Designing a nanobody against a bacterial nuclear transport factor 2 family protein

Our starting design is a 125-residue nanobody that meets its target, a bacterial protein of the nuclear transport factor 2 family, with all three CDR loops and some framework. Every structure and binding outcome here comes from computation, not measurement.

Target: MQPEEIRAIIKQAGDAWVKEDAEAFASLFGQEGEFIVPGNRWVGRDTIRDVAEGFFKSYSNIKVEIKQIIIEGDRAAVEWYWEDREDATNRLNRADDAIVIEFKNDQIVRFREYIDTQTWGG

Starting design: EVQLVESGGGLVQPGGSLRLSCAASGFTVRYPTMAWFRQAPGKEREGVSGINGFIGSTYYADSVKGRFTISSDNAKNTVYLQMNSLRPEDTAVYYCARADETPDDYLDPSEYAYWGKGTLVTVSS

Numbering runs sequentially along each chain, without an antibody scheme. The binder's CDR2 sets F54 among target W17, F35, V37, W42, V51 and F55, with its own I55 alongside. Binder N52 and CDR3's T102 hydrogen-bond to target N40. In CDR1, Y31 lies against target F55, Y59 and I115, while framework residues 73 to 76 sit near target E86 and R91. This design is our first incumbent, the best so far, on which each variant is built and against which it is judged.

Is binding preserved, improved or reduced following T102N? It is predicted to be greatly reduced. The threonine hydrogen-bonds to target N40 and the backbone of R41. Asparagine could in principle do likewise, but this variant cannot be placed reliably, so contacts offer no explanation.

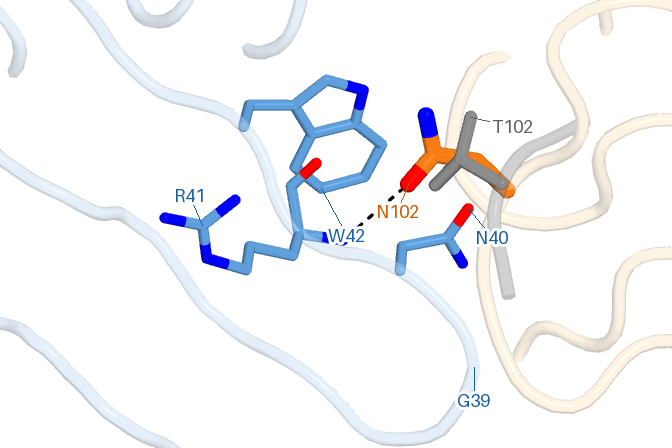
T102N near target G39, N40, R41 and W42, with the old side chain gray, the new one orange and target residues blue. The close-ups each come from a single predicted structure, whose polar contacts are dashed; the discussion ignores those that don't recur across predictions.

What happens when the binder carries G53S/T102V? Predicted binding deteriorates sharply, leaving no dependable pose. Valine keeps threonine's shape but lacks its hydrogen-bonding hydroxyl. Serine adds a side chain where the glycine backbone bonds to target Y59. Either could be responsible.

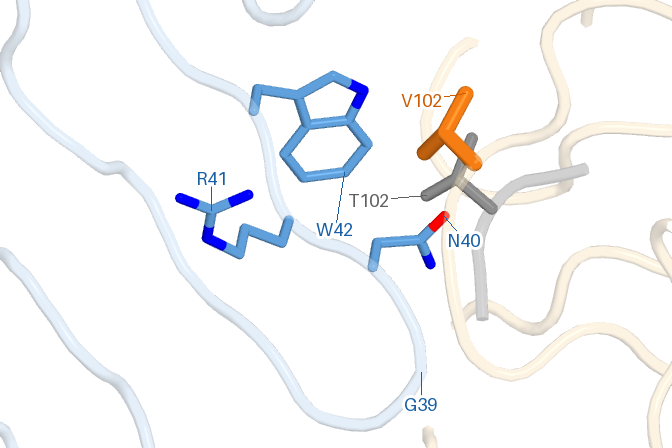
T102V beside target G39, N40, R41 and W42.

Would you expect T28I/F54D to destabilise the complex? Yes, severely, in a prediction that finds no settled arrangement. Binder T28 only grazes target T117, so suspicion falls on F54D, which trades an aromatic ring for a charge that is costly to bury among nonpolar residues.

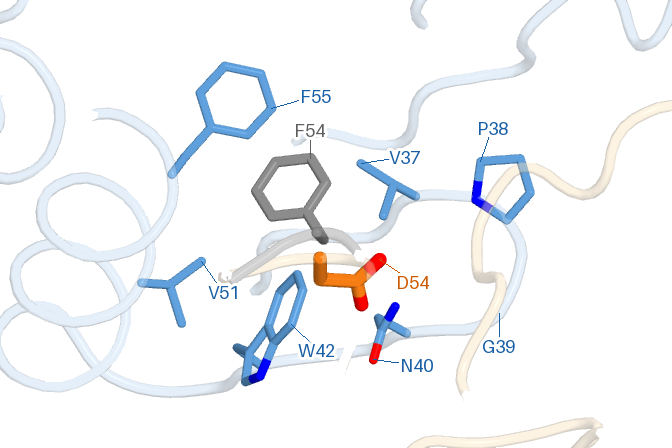
F54D laid onto the incumbent's pose, near target V37, W42, V51 and F55.

How does binding fare following N52G? It is predicted to fall steeply, and the pose becomes uncertain. Glycine removes the amide that bonds to target N40 and may also loosen CDR2.

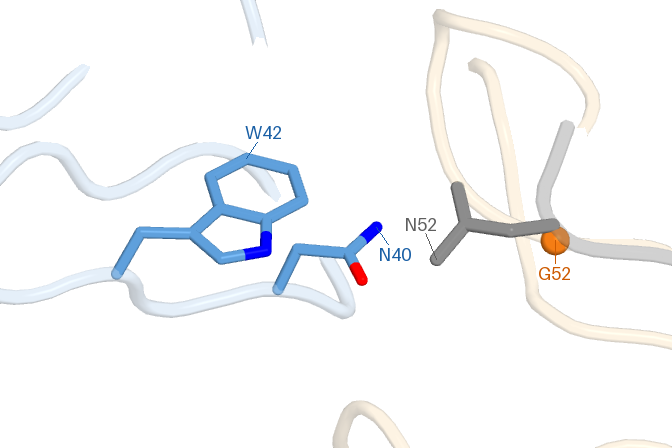
N52G laid onto the incumbent's pose, beside target N40 and W42.

What happens with G53Y/E101V? Binding probably deteriorates a great deal, with no trustworthy placement. Binder E101 only brushes target G39, whereas G53 is backbone-bonded to target Y59. A bulky ring may not fit there, though the pairing leaves the cause open.

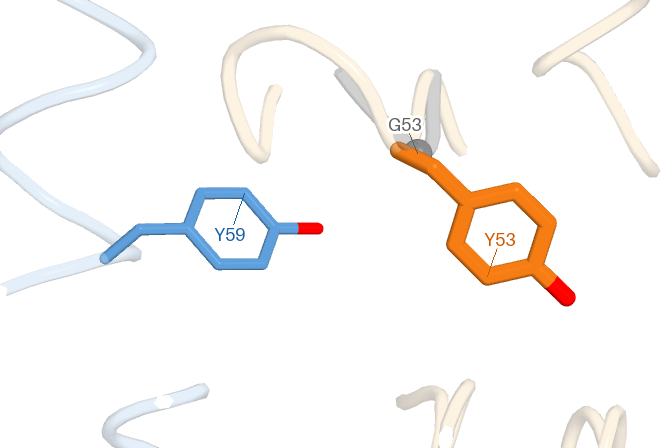
G53Y laid onto the incumbent's pose, beside target Y59.

Would I55M/G56S destabilise the complex? No, it is likely stabilised. Methionine keeps isoleucine's nonpolar contact with target W42 and V51. Where glycine hardly reached target S58, serine hydrogen-bonds to it and to the backbone of target G54. These bonds plausibly outweigh some lost framework packing, although neither substitution is tested alone. This variant becomes the incumbent.

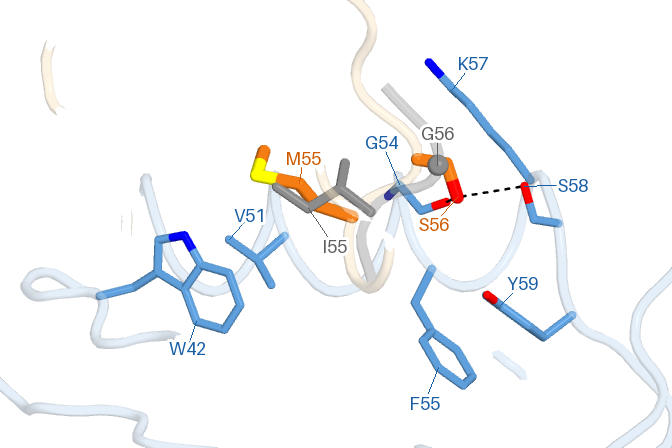
I55M/G56S among target W42, V51, G54 and S58.

Is binding preserved following T28S/M55N? No, a large reduction is predicted. Serine loses threonine's faint touch on target T117. Asparagine lies against target V51 and G54 but gives up W42, suggesting that a short polar group covers this nonpolar patch poorly. Binder R30 also loses a bond to the backbone of target R94.

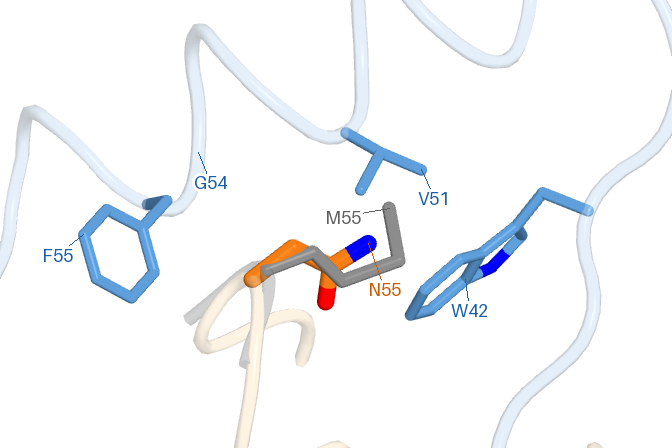
M55N near target W42, V51, G54 and F55.

What happens when the present incumbent carries T102N? Binding probably improves. Like threonine, asparagine rests against target N40 and bonds to the backbones of G39 and R41. Its hydrogen bond to N40 goes, but binder Y31 gains one through its backbone. The same substitution fares very badly in the starting design, so its effect seems to depend on the altered CDR2. We carry it forward.

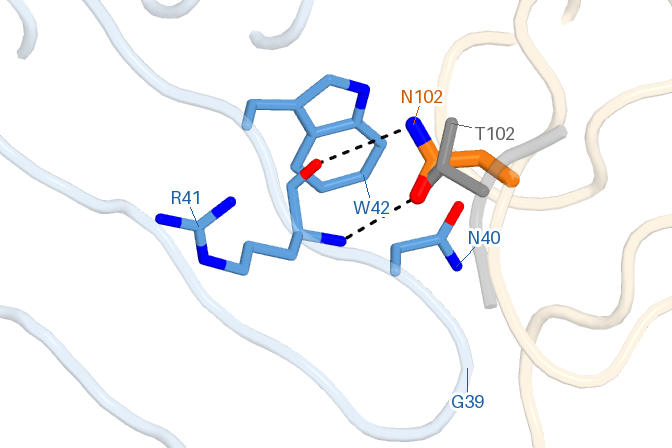
T102N with target G39, N40, R41 and W42.

Would you expect P32A/S57A to destabilise the complex? No, the prediction is a more stable one. Neither position holds a steady target contact before or after, yet the pose shifts. Binder R30 gains target Y59, Y31 moves from target F55 and Y59 to T117, and S56 settles against target G54, while V29 leaves target P38. Perhaps removing proline lets CDR1 reseat, but the effect is indirect and cannot be assigned to either substitution. This is the new incumbent.

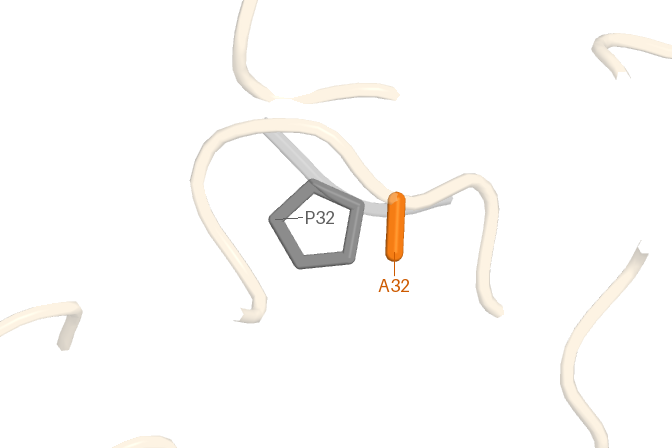
P32A, with no target residue close enough to be drawn.

Is binding improved or reduced following F54R/N102K? It is predicted to be heavily reduced, with no credible pose. Arginine brings charge to the ring's seat among target V37, W42, V51 and F55. Lysine replaces a backbone-bonding amide with a positive charge near target R41. Both could hurt.

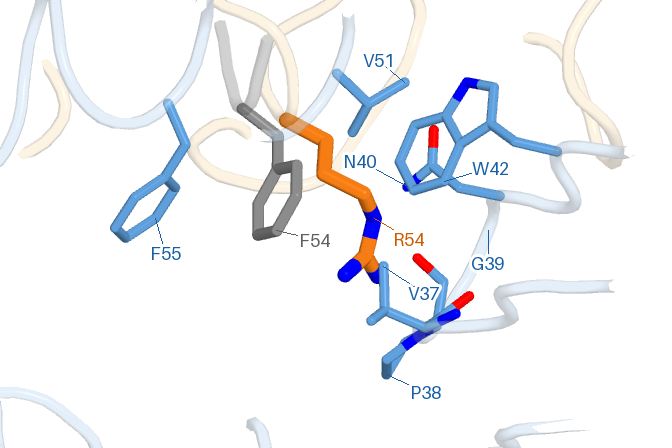
F54R laid onto the incumbent's pose, near target V37, W42, V51 and F55.

What happens with F54I/D100S? Binding probably deteriorates. Position 100 skims target G39 either way. Isoleucine keeps target W42 and F55 and adds a backbone bond to the latter, but loses V37 and V51. Being nonpolar is apparently not enough without the ring's reach.

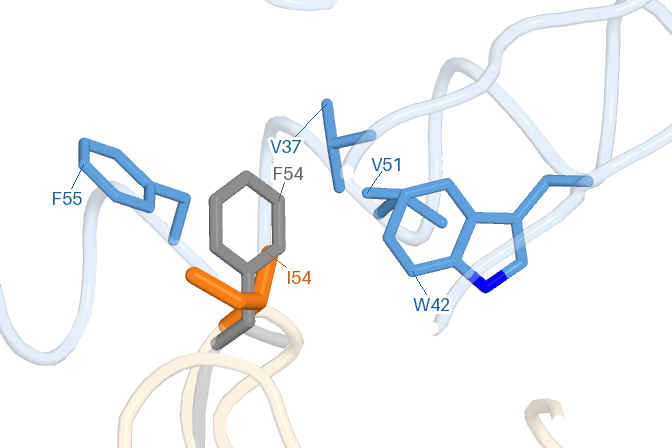
F54I among target V37, W42, V51 and F55.

Would N52D/N102R destabilise the complex? No, stability likely stays about the same. Aspartate keeps the bond to target N40 and adds one to W42. Arginine gives up the bond to target G39 but makes backbone bonds with N40 and R41 and reaches T47. Binder M55, meanwhile, loses target W42. Gains and losses seem to cancel, and the incumbent stays.

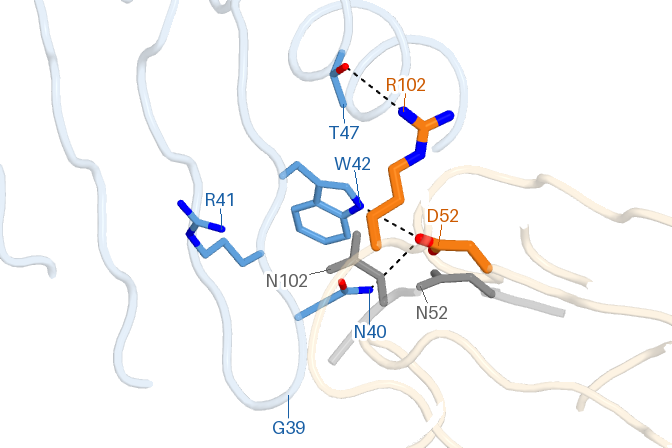
N52D/N102R near target N40, R41, W42 and T47.

How does binding fare following F54L/S56A? A large reduction is predicted. Leucine, like isoleucine, misses target V37 and V51. Alanine still touches target G54 but has no hydroxyl to bond with it or S58, and binder N52 loses its bond to target N40. A new salt bridge from binder E101 to target R41 apparently cannot compensate.

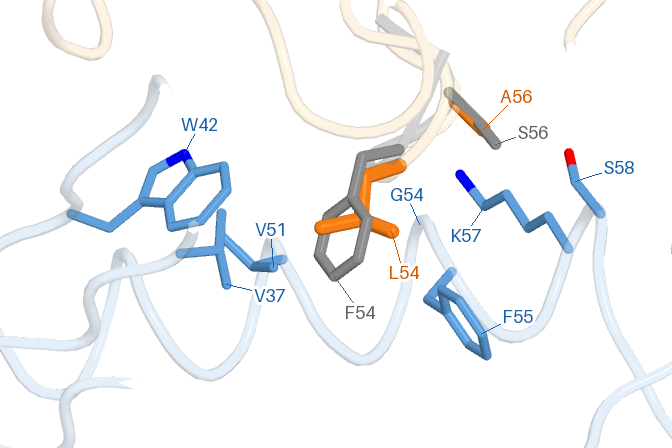
F54L/S56A near target V37, W42, V51, G54 and S58.

What happens when the binder carries R30P/E101D? Binding probably weakens. Arginine lies along target Y59 and N93 and forms a salt bridge with D84, whereas proline merely grazes Y59 and W120. Aspartate keeps glutamate's contact with target R41, so R30P is the likelier cause, though binder N52 and N102 also lose contacts with target N40.

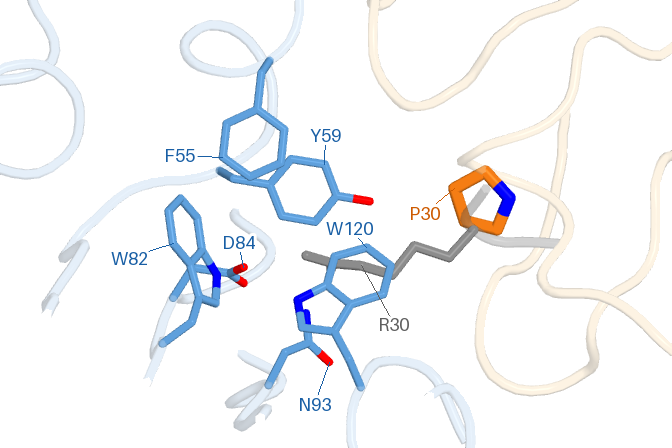
R30P near target Y59, D84, N93 and W120.

Would you expect M55V/N102H to destabilise the complex? Yes, and greatly, according to the prediction. Valine retains methionine's partners, target W42 and V51. Histidine trades bonds to the target's G39 and R41 backbones for bonds to N40 and W42. Losing the R41 bond may matter, but these contacts do not account for so large a drop.

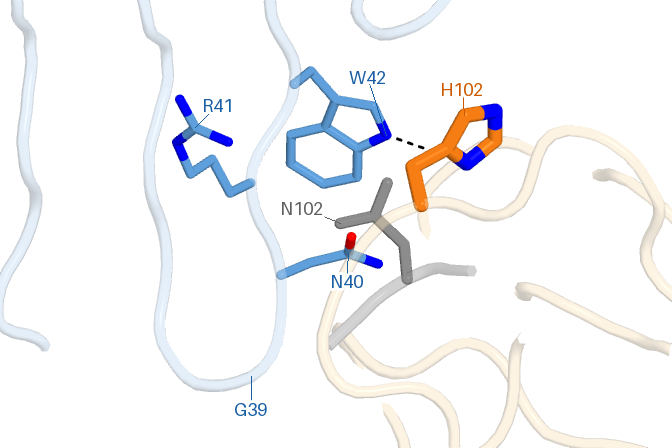
N102H beside target G39, N40, R41 and W42.

Is binding preserved following N52S/N102M? No, it is predicted to be reduced. Serine loses the bond to target N40, perhaps being too short. Methionine reaches target W42 and T47 and bonds to N40 through its backbone, but gives up G39 and R41. The surroundings rearrange much as with N52D/N102R, which hints that the missing polar bonds make the difference.

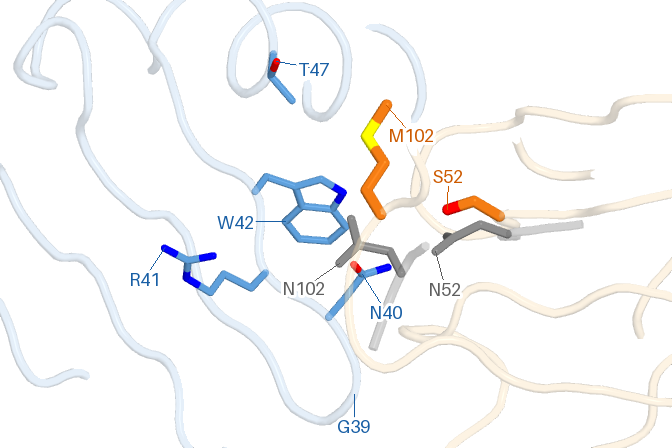
N52S/N102M near target N40, R41, W42 and T47.

What happens with Y31F/G53A? Binding probably stays level. Phenylalanine keeps target I115, T117 and the backbone bond to N40, exchanging W120 for P38, so tyrosine's hydroxyl seems dispensable. Alanine makes a backbone bond to target Y59, which glycine only skims in this pose, suggesting room for a methyl group. The incumbent stands.

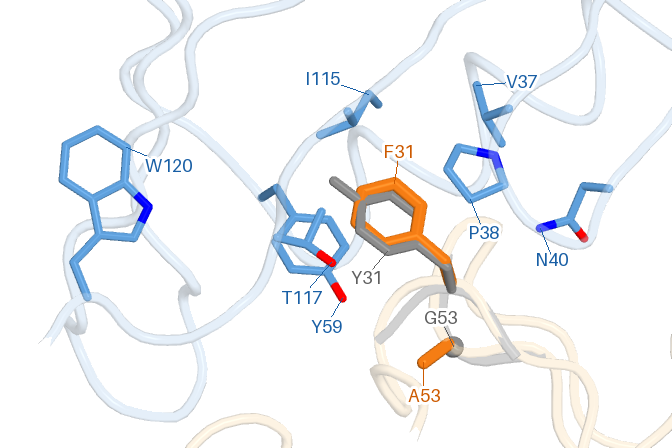
Y31F/G53A near target P38, N40, Y59, I115 and T117.

The best design overall therefore carries P32A/I55M/G56S/S57A/T102N. Its interface is modelled with confidence, and it is predicted to bind far better than the start.

Final design: EVQLVESGGGLVQPGGSLRLSCAASGFTVRYATMAWFRQAPGKEREGVSGINGFMSATYYADSVKGRFTISSDNAKNTVYLQMNSLRPEDTAVYYCARADENPDDYLDPSEYAYWGKGTLVTVSS

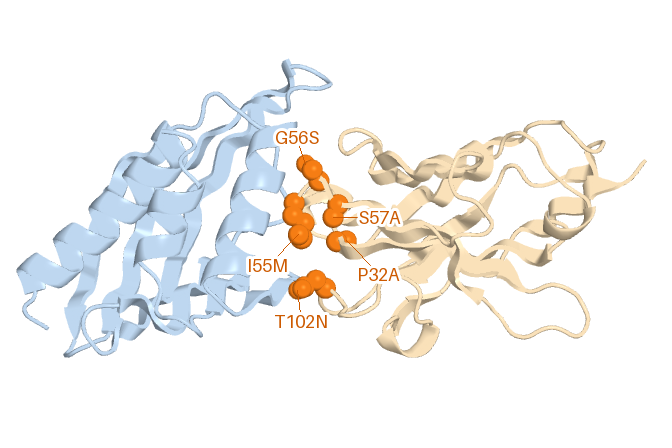
The final complex, target pale blue and binder pale orange, with side chains that differ from the start as orange spheres.

So what does this target want? The predictions favor a nonpolar centre, with binder F54 spanning target V37, W42, V51 and F55, and methionine beside it at 55. Every variant replacing that ring fares worse, though each carries a second substitution.

Around the centre they favor well-placed polar groups on the binder: asparagine or perhaps aspartate at 52 for target N40, serine at 56 for target G54 and S58, and arginine at 30 for target D84. At 102 they favor asparagine against the target's G39 to W42 stretch, but only with the revised CDR2. An aromatic ring at binder 31 suits target I115 and T117, and the alanine pair at 32 and 57 appears to help indirectly.

They weigh against charged or smaller side chains at binder 54, asparagine or valine at 55, glycine or serine at 52, proline at 30 and, tentatively, anything larger than alanine at 53.